Scientist: The target is autophagy-related protein 8i from Mesangiospermae.

Target sequence: MKSFKEQYTLDERLAESREIIAKYPTRIPVIAEKYCKTDLPAIEKKKFLVPRDMSVGQFIYILSARLHLSPGKALFVFVNNTLPQTAALMDSVYESYKDDDGFVYMCYSSEKTFG

Starting binder: PSPEVQAGMKAVLDGPTESAVARLAVNLAMNPKVSAEARKELDPLLVKFLEEPGEAAKIARQLKAVVKKHAQ

Predicted structure:
């Protein structure tokens, strides 16, 4: 499965993120991708438009539902190899870690450590 | 329903704006006042809300219906 950056050129990603921000100013554009070494399922539709005032914990909850994970299955979400606090707002994560293409990239794993 | 759930429902009823729907979705995500039965119906809608921005008004109506169904 190709990564989001492998599927779309920089110009396409810039245009898309700018359109999202203009049309949905209360949301942020998030790309969620599987960590390559995890046993969690990959998802083809990787783009999520997340309310700015949603917490990281709330987003992880929704992502767990999207992945159809059993209750109790561990799910960790990393941004720039860092585990953000679950109480942090997605707005703060976006402003701190957004890519040059206007998306924030999050990597999900069943384990708390990278590597 | 909790005050947070009631506030989200009122916002949707007063206007179908993107902001009102987003507030409802945030109020429902992980909400401990939402029963496990309600979550089975709500969680897929919350996923679609994040995946399908053009469907927000439809999803807001569906979220409201699920909340009302389980408020009894």
């Amino acid at each position: 499965m190709k990564s989001f950056k492998e599927q779309y050129t920089l110009d396409e990603r810039l245009a898309e993120s700018r359109e999202i921000i203009a049309k949905y100013p209360t949301r942020i554009p998030v790309i969620a991708e599987k960590y390559c070494k995890t046993d969690l399922p990959a998802i083809e539709k990787k783009k999520f438009l997340v309310p700015r005032d949603m917490s990281v914990g709330q987003f992880i909850y929704i992502l767990s539902a999207r992945l159809h994970l059993s209750p109790g299955k561990a799910l960790f979400v990393f941004v720039n190899n860092t585990l953000p606090q679950t109480a942090a707002l997605m707005d703060s994560v976006y402003e701190s870690y957004k890519d040059d293409d206007g998306f924030v990239y999050m990597c999900y794993s069943s384990e708390k450590t990278f590597g | 329903p909790s005050p947070e759930v009631q506030a989200g429902m009122k916002a949707v009823l007063d206007g179908p704006t993107e902001s009102a729907v987003a507030r409802l979705a945030v109020n429902l995500a992980m909400n401990p006042k939402v029963s496990a039965e309600a979550r089975k119906e709500l969680d897929p809608l919350l996923v679609k809300f994040l995946e399908e921005p053009g469907e927000a008004a439809k999803i807001a109506r569906q979220l409201k219906a699920v909340v009302k169904k389980h408020a009894q």

Colleague: All structures and binding outcomes here are computed predictions, not measurements.

Scientist: The first candidate changes binder phenylalanine 49 to glutamate. In helix 3, the phenylalanine rests against target Arg27 and Pro51, with a backbone hydrogen bond to Arg27. What happens?

Colleague: It ranks far lower than the start. Glutamate keeps the hydrogen bond and forms a salt bridge with Arg27, but loses the ring's packing. The bridge may not repay the cost of partly burying a charge.

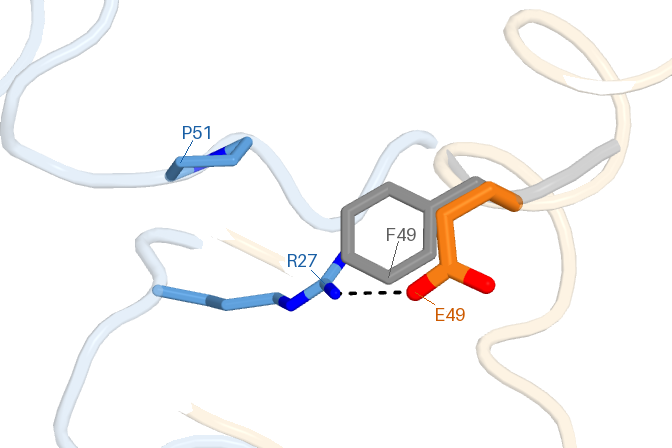
Phenylalanine 49 (gray) to glutamate (orange), with target Arg27 and Pro51 in blue. Only one of the repeated predictions is pictured each time, with dashes for its possible hydrogen bonds; some don't hold up in repeat predictions, and the text doesn't count them.

Scientist: What about taking that same phenylalanine 49 to threonine?

Colleague: That ranks higher and becomes the baseline. Threonine keeps only the backbone bond, but binder Arg23 gains a salt bridge to target Asp53, and binder Leu50 reaches target Pro51 and Met54. A small, neutral residue may let the surrounding interface settle differently.

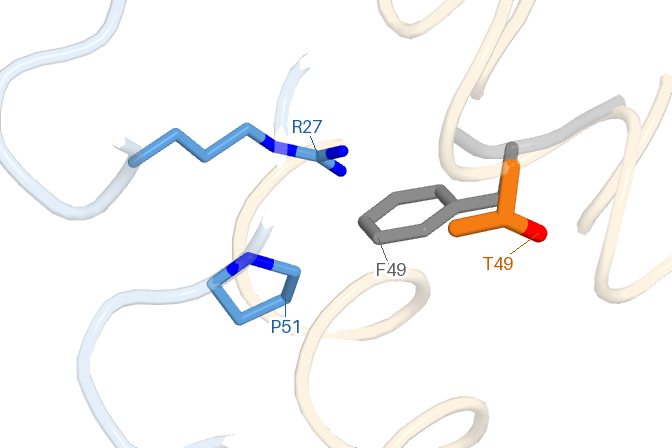
Phenylalanine 49 to threonine, beside target Arg27 and Pro51.

Scientist: In helix 2, binder Ala29 touches target Gln58 and Ile62. How does alanine 29 to glutamine fare?

Colleague: It ranks far below the baseline. Glutamine contacts and hydrogen-bonds to target Tyr61, while binder Val26 loses its backbone bond to target Gln58. The longer side chain probably displaces the helix.

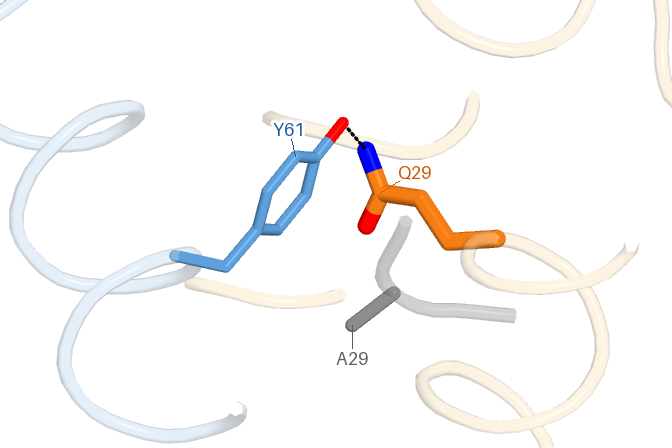
Alanine 29 to glutamine near target Tyr61, with the old binder overlaid on the new pose.

Scientist: Binder Glu51, in helix 3, lies against target Phe48 and forms a salt bridge with target Arg66. Suppose we change glutamate 51 to aspartate?

Colleague: The candidate ranks much lower. Aspartate touches target Lys45 in place of both partners. The charge is unchanged, so the shorter reach is the likely problem.

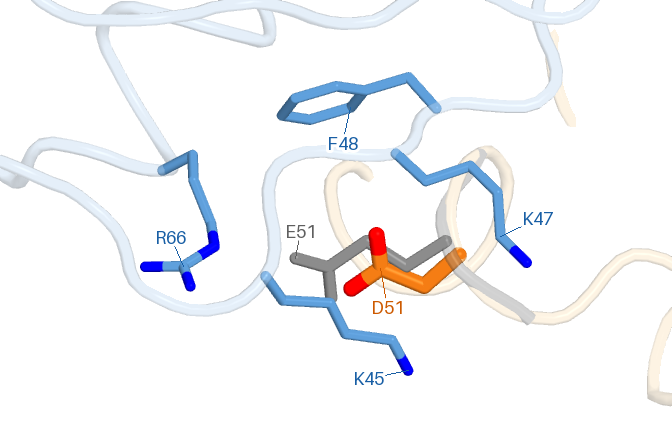
Glutamate 51 to aspartate, with target Lys45, Lys47, Phe48 and Arg66.

Scientist: And valine 47 to alanine? That helix 3 valine meets target Ile62, Ala65 and Arg66.

Colleague: This one ranks lower. Alanine retains only Arg66, suggesting that valine's branches provide useful nonpolar coverage of the target helix.

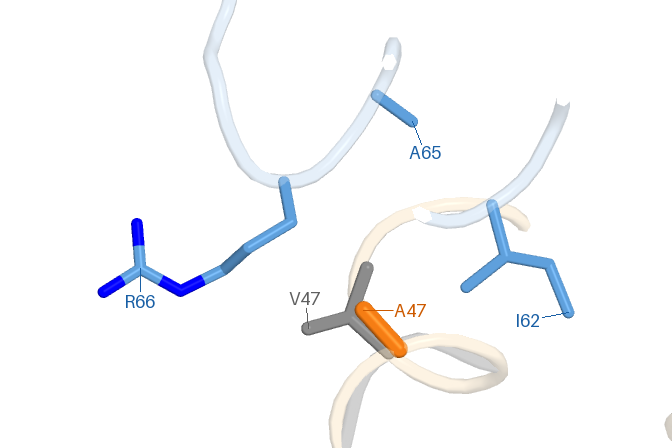
Valine 47 to alanine, facing target Ile62, Ala65 and Arg66.

Scientist: Binder Glu18, in helix 2, touches target Tyr24 and pairs with target Arg27. What does glutamate 18 to aspartate do?

Colleague: It lowers the ranking. The salt bridge survives and a backbone bond to Arg27 appears, but the Tyr24 contact goes, as does binder Val26's bond to target Gln58. Holding the bridge with a shorter side chain may shift helix 2.

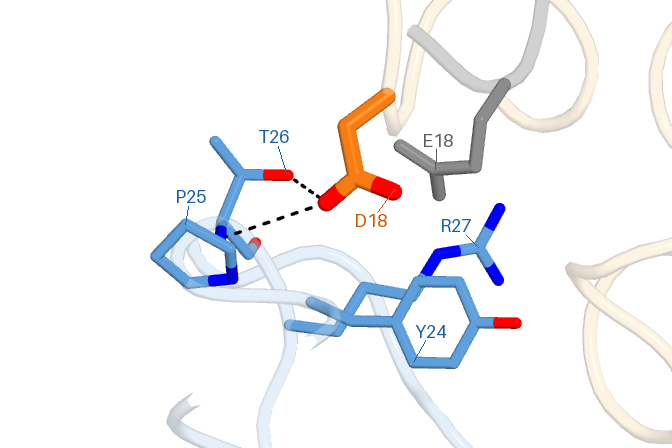
Glutamate 18 to aspartate, with target Tyr24, Pro25, Thr26 and Arg27.

Scientist: The binder's loop residue Pro53 sits against target Tyr24, Arg27 and Leu49. How about proline 53 to isoleucine?

Colleague: That ranks far lower. Isoleucine touches the same residues, but neighboring binder Gly54 loses its backbone hydrogen bond to Tyr24. Proline's rigid ring probably helps shape the loop.

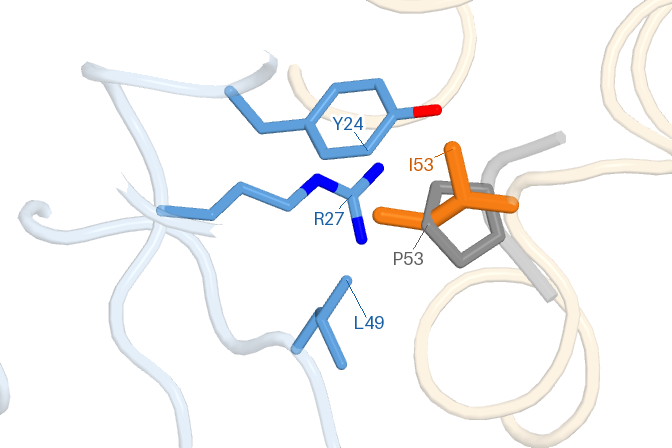
Proline 53 to isoleucine, among target Tyr24, Arg27 and Leu49.

Scientist: In that loop, binder Glu52 forms a salt bridge with target Lys45. Where does glutamate 52 to aspartate land?

Colleague: Far higher, so it joins Thr49 in the baseline. Aspartate has no persistent target contact. Elsewhere, binder Ser19 gains a hydrogen bond to target Asp53 and binder Arg23 settles against target Asp53 and Met54, while binder Glu18 and Val26 lose some packing. The binder may be reseating, but the contacts don't clearly explain so large a gain.

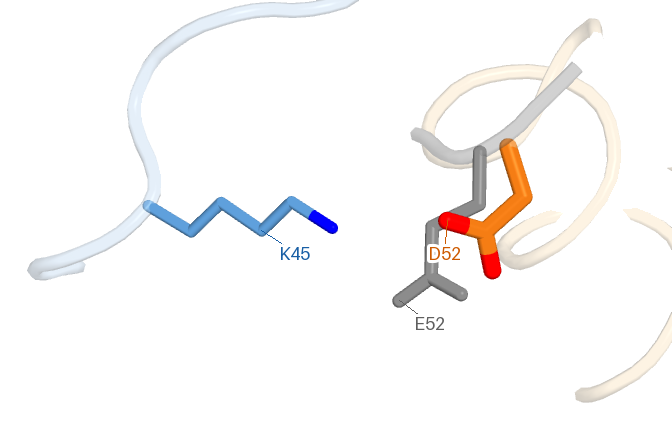
Glutamate 52 to aspartate, with target Lys45.

Scientist: Binder Thr49 has just its backbone bond to target Arg27. What if we now return threonine 49 to phenylalanine?

Colleague: The ranking is about level, so threonine stays. The ring regains target Arg27 and Pro51, while binder Arg23 loses a backbone bond to target Gln58 and binder Val47 loses target Ile62. These changes may cancel, and threonine's earlier advantage seems to depend on the surrounding sequence.

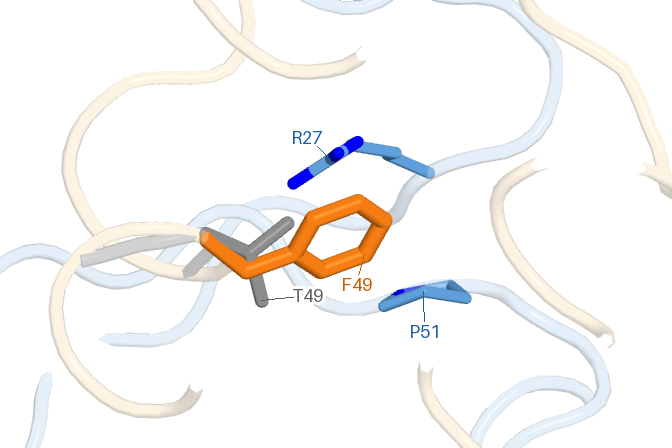
Threonine 49 to phenylalanine, beside target Arg27 and Pro51.

Scientist: In this baseline, binder Ala29 rests on target Tyr61. What comes of alanine 29 to aspartate?

Colleague: A much lower rank. Aspartate adds a hydrogen bond to Tyr61, but binder Arg23 loses target Met54 and its bond to target Gln58. As with glutamine, a larger polar group seems to fit poorly here despite the new bond.

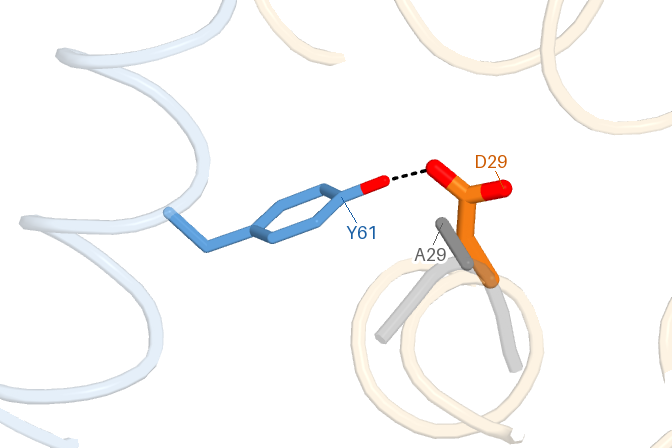
Alanine 29 to aspartate, next to target Tyr61.

Scientist: Binder Asp43, in helix 3, touches target Tyr61 and Ala65 and hydrogen-bonds to the tyrosine. And aspartate 43 to phenylalanine?

Colleague: It ranks lower. The ring touches both residues but cannot make that hydrogen bond. Binder Ala29 picks up a backbone bond to Tyr61, apparently without making up the loss.

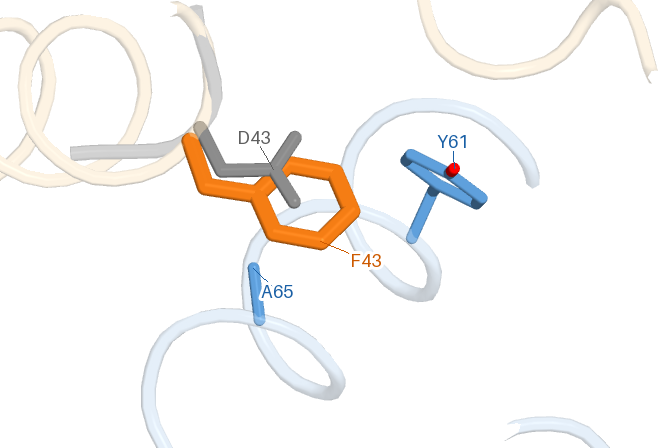
Aspartate 43 to phenylalanine, with target Tyr61 and Ala65.

Scientist: Back at the backbone bond to target Arg27, how does threonine 49 to tryptophan compare?

Colleague: Tryptophan ranks below the baseline. It keeps the bond and lies against target Arg27 and Pro51, but binder Arg23 loses target Met54 and its bond to target Gln58. Phenylalanine is tolerated, so the larger ring may exceed the room available.

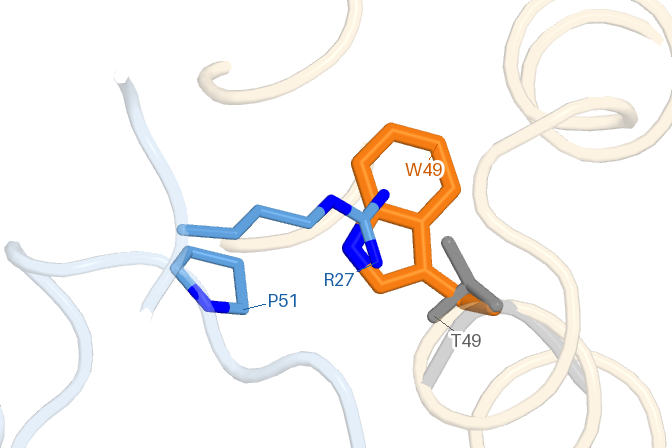
Threonine 49 to tryptophan, beside target Arg27 and Pro51.

Scientist: Binder Leu50, in helix 3, nestles among target Phe48, Val50, Met54, Phe59 and Ile62, and bonds backbone to backbone with target Leu49. What about leucine 50 to glutamate?

Colleague: That mutation ranks far lower. The backbone bond holds and a salt bridge to target Arg27 forms, but of the packing partners only Ile62 remains. A charged group is probably a poor substitute in this hydrophobic pocket.

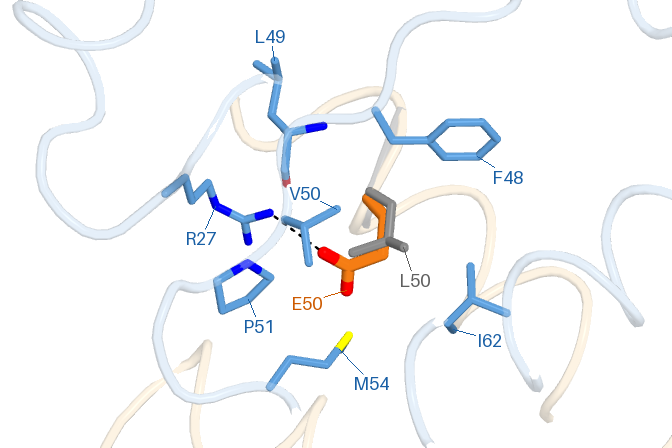
Leucine 50 to glutamate, with target Arg27, Phe48, Leu49, Val50, Met54 and Ile62.

Scientist: From helix 2, binder Arg23 touches target Asp53, Met54 and Gln58, with a salt bridge to Asp53 and a backbone bond to Gln58. What follows from arginine 23 to leucine?

Colleague: The rank is essentially unchanged, and the baseline keeps arginine. Leucine still lies against Asp53 and Met54 without either polar interaction. Packing may matter more than charge here.

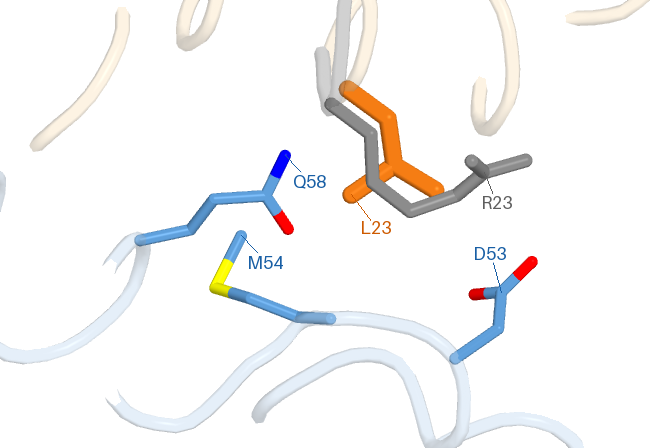
Arginine 23 to leucine, facing target Asp53, Met54 and Gln58.

Scientist: Along that helix, binder Val26 meets target Gln58, Tyr61 and Ile62. How does valine 26 to tyrosine do?

Colleague: It falls far below the baseline. Tyrosine keeps Ile62 and reaches target Met54, but gives up Gln58 and Tyr61, and binder Ser19 and Arg23 also lose contacts. Its bulk likely pushes helix 2 out of position.

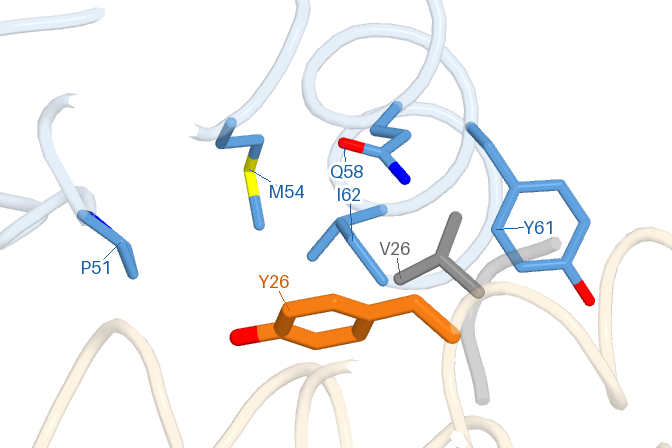
Valine 26 to tyrosine, with target Pro51, Met54, Gln58, Tyr61 and Ile62.

Scientist: Binder Leu46, in helix 3, touches target Ile62. What happens with leucine 46 to tryptophan?

Colleague: The candidate ranks much lower. Tryptophan spreads over target Tyr61, Ile62 and Ala65, while binder Val26 and Asp43 stop packing against Tyr61. The ring seems to gain its contacts by crowding out its neighbors.

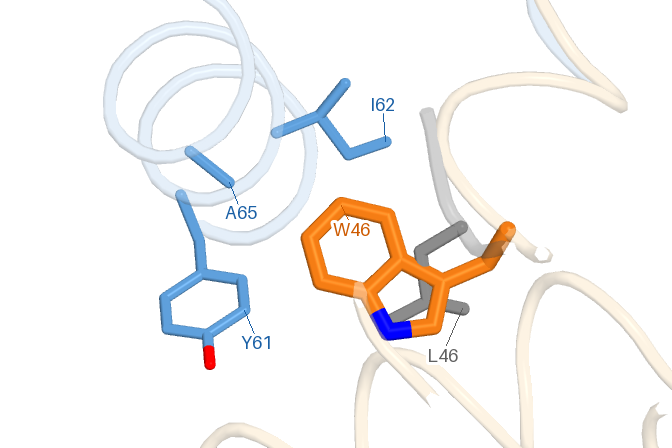
Leucine 46 to tryptophan, against target Tyr61, Ile62 and Ala65.

Scientist: Which candidate is best overall?

Colleague: The one combining phenylalanine 49 to threonine with glutamate 52 to aspartate. It ranks far higher than the start, and its interface is predicted with confidence.

Its sequence is: PSPEVQAGMKAVLDGPTESAVARLAVNLAMNPKVSAEARKELDPLLVKTLEDPGEAAKIARQLKAVVKKHAQ

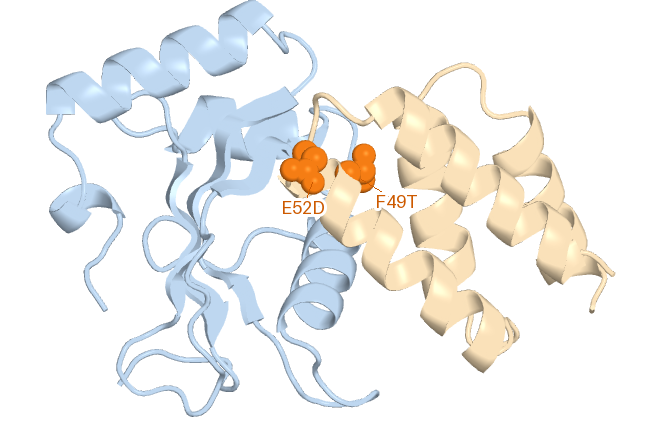
The final complex, with the target pale blue, the binder pale orange, and binder Thr49 and Asp52 as orange spheres.

Scientist: So what does this target want from a binder?

Colleague: The predictions favor a hydrophobic center of moderately sized side chains: binder Leu50 in the pocket around target Phe48 and Phe59, with binder Val26, Leu46 and Val47 against target Ile62. Around it, they favor glutamate's reach at binder positions 18 and 51, for target Arg27 and Arg66, and a hydrogen-bonding side chain at 43, for target Tyr61. In the binder's loop, they prefer aspartate to glutamate at 52 and proline to isoleucine at 53.

Binder position 23 accepts arginine or leucine, and 49 accepts threonine or, alongside Asp52, phenylalanine. The predictions disfavor negative charge at 49 or 50, larger polar residues in place of Ala29, tyrosine at 26, and tryptophan at 46 or 49, even when these add contacts of their own.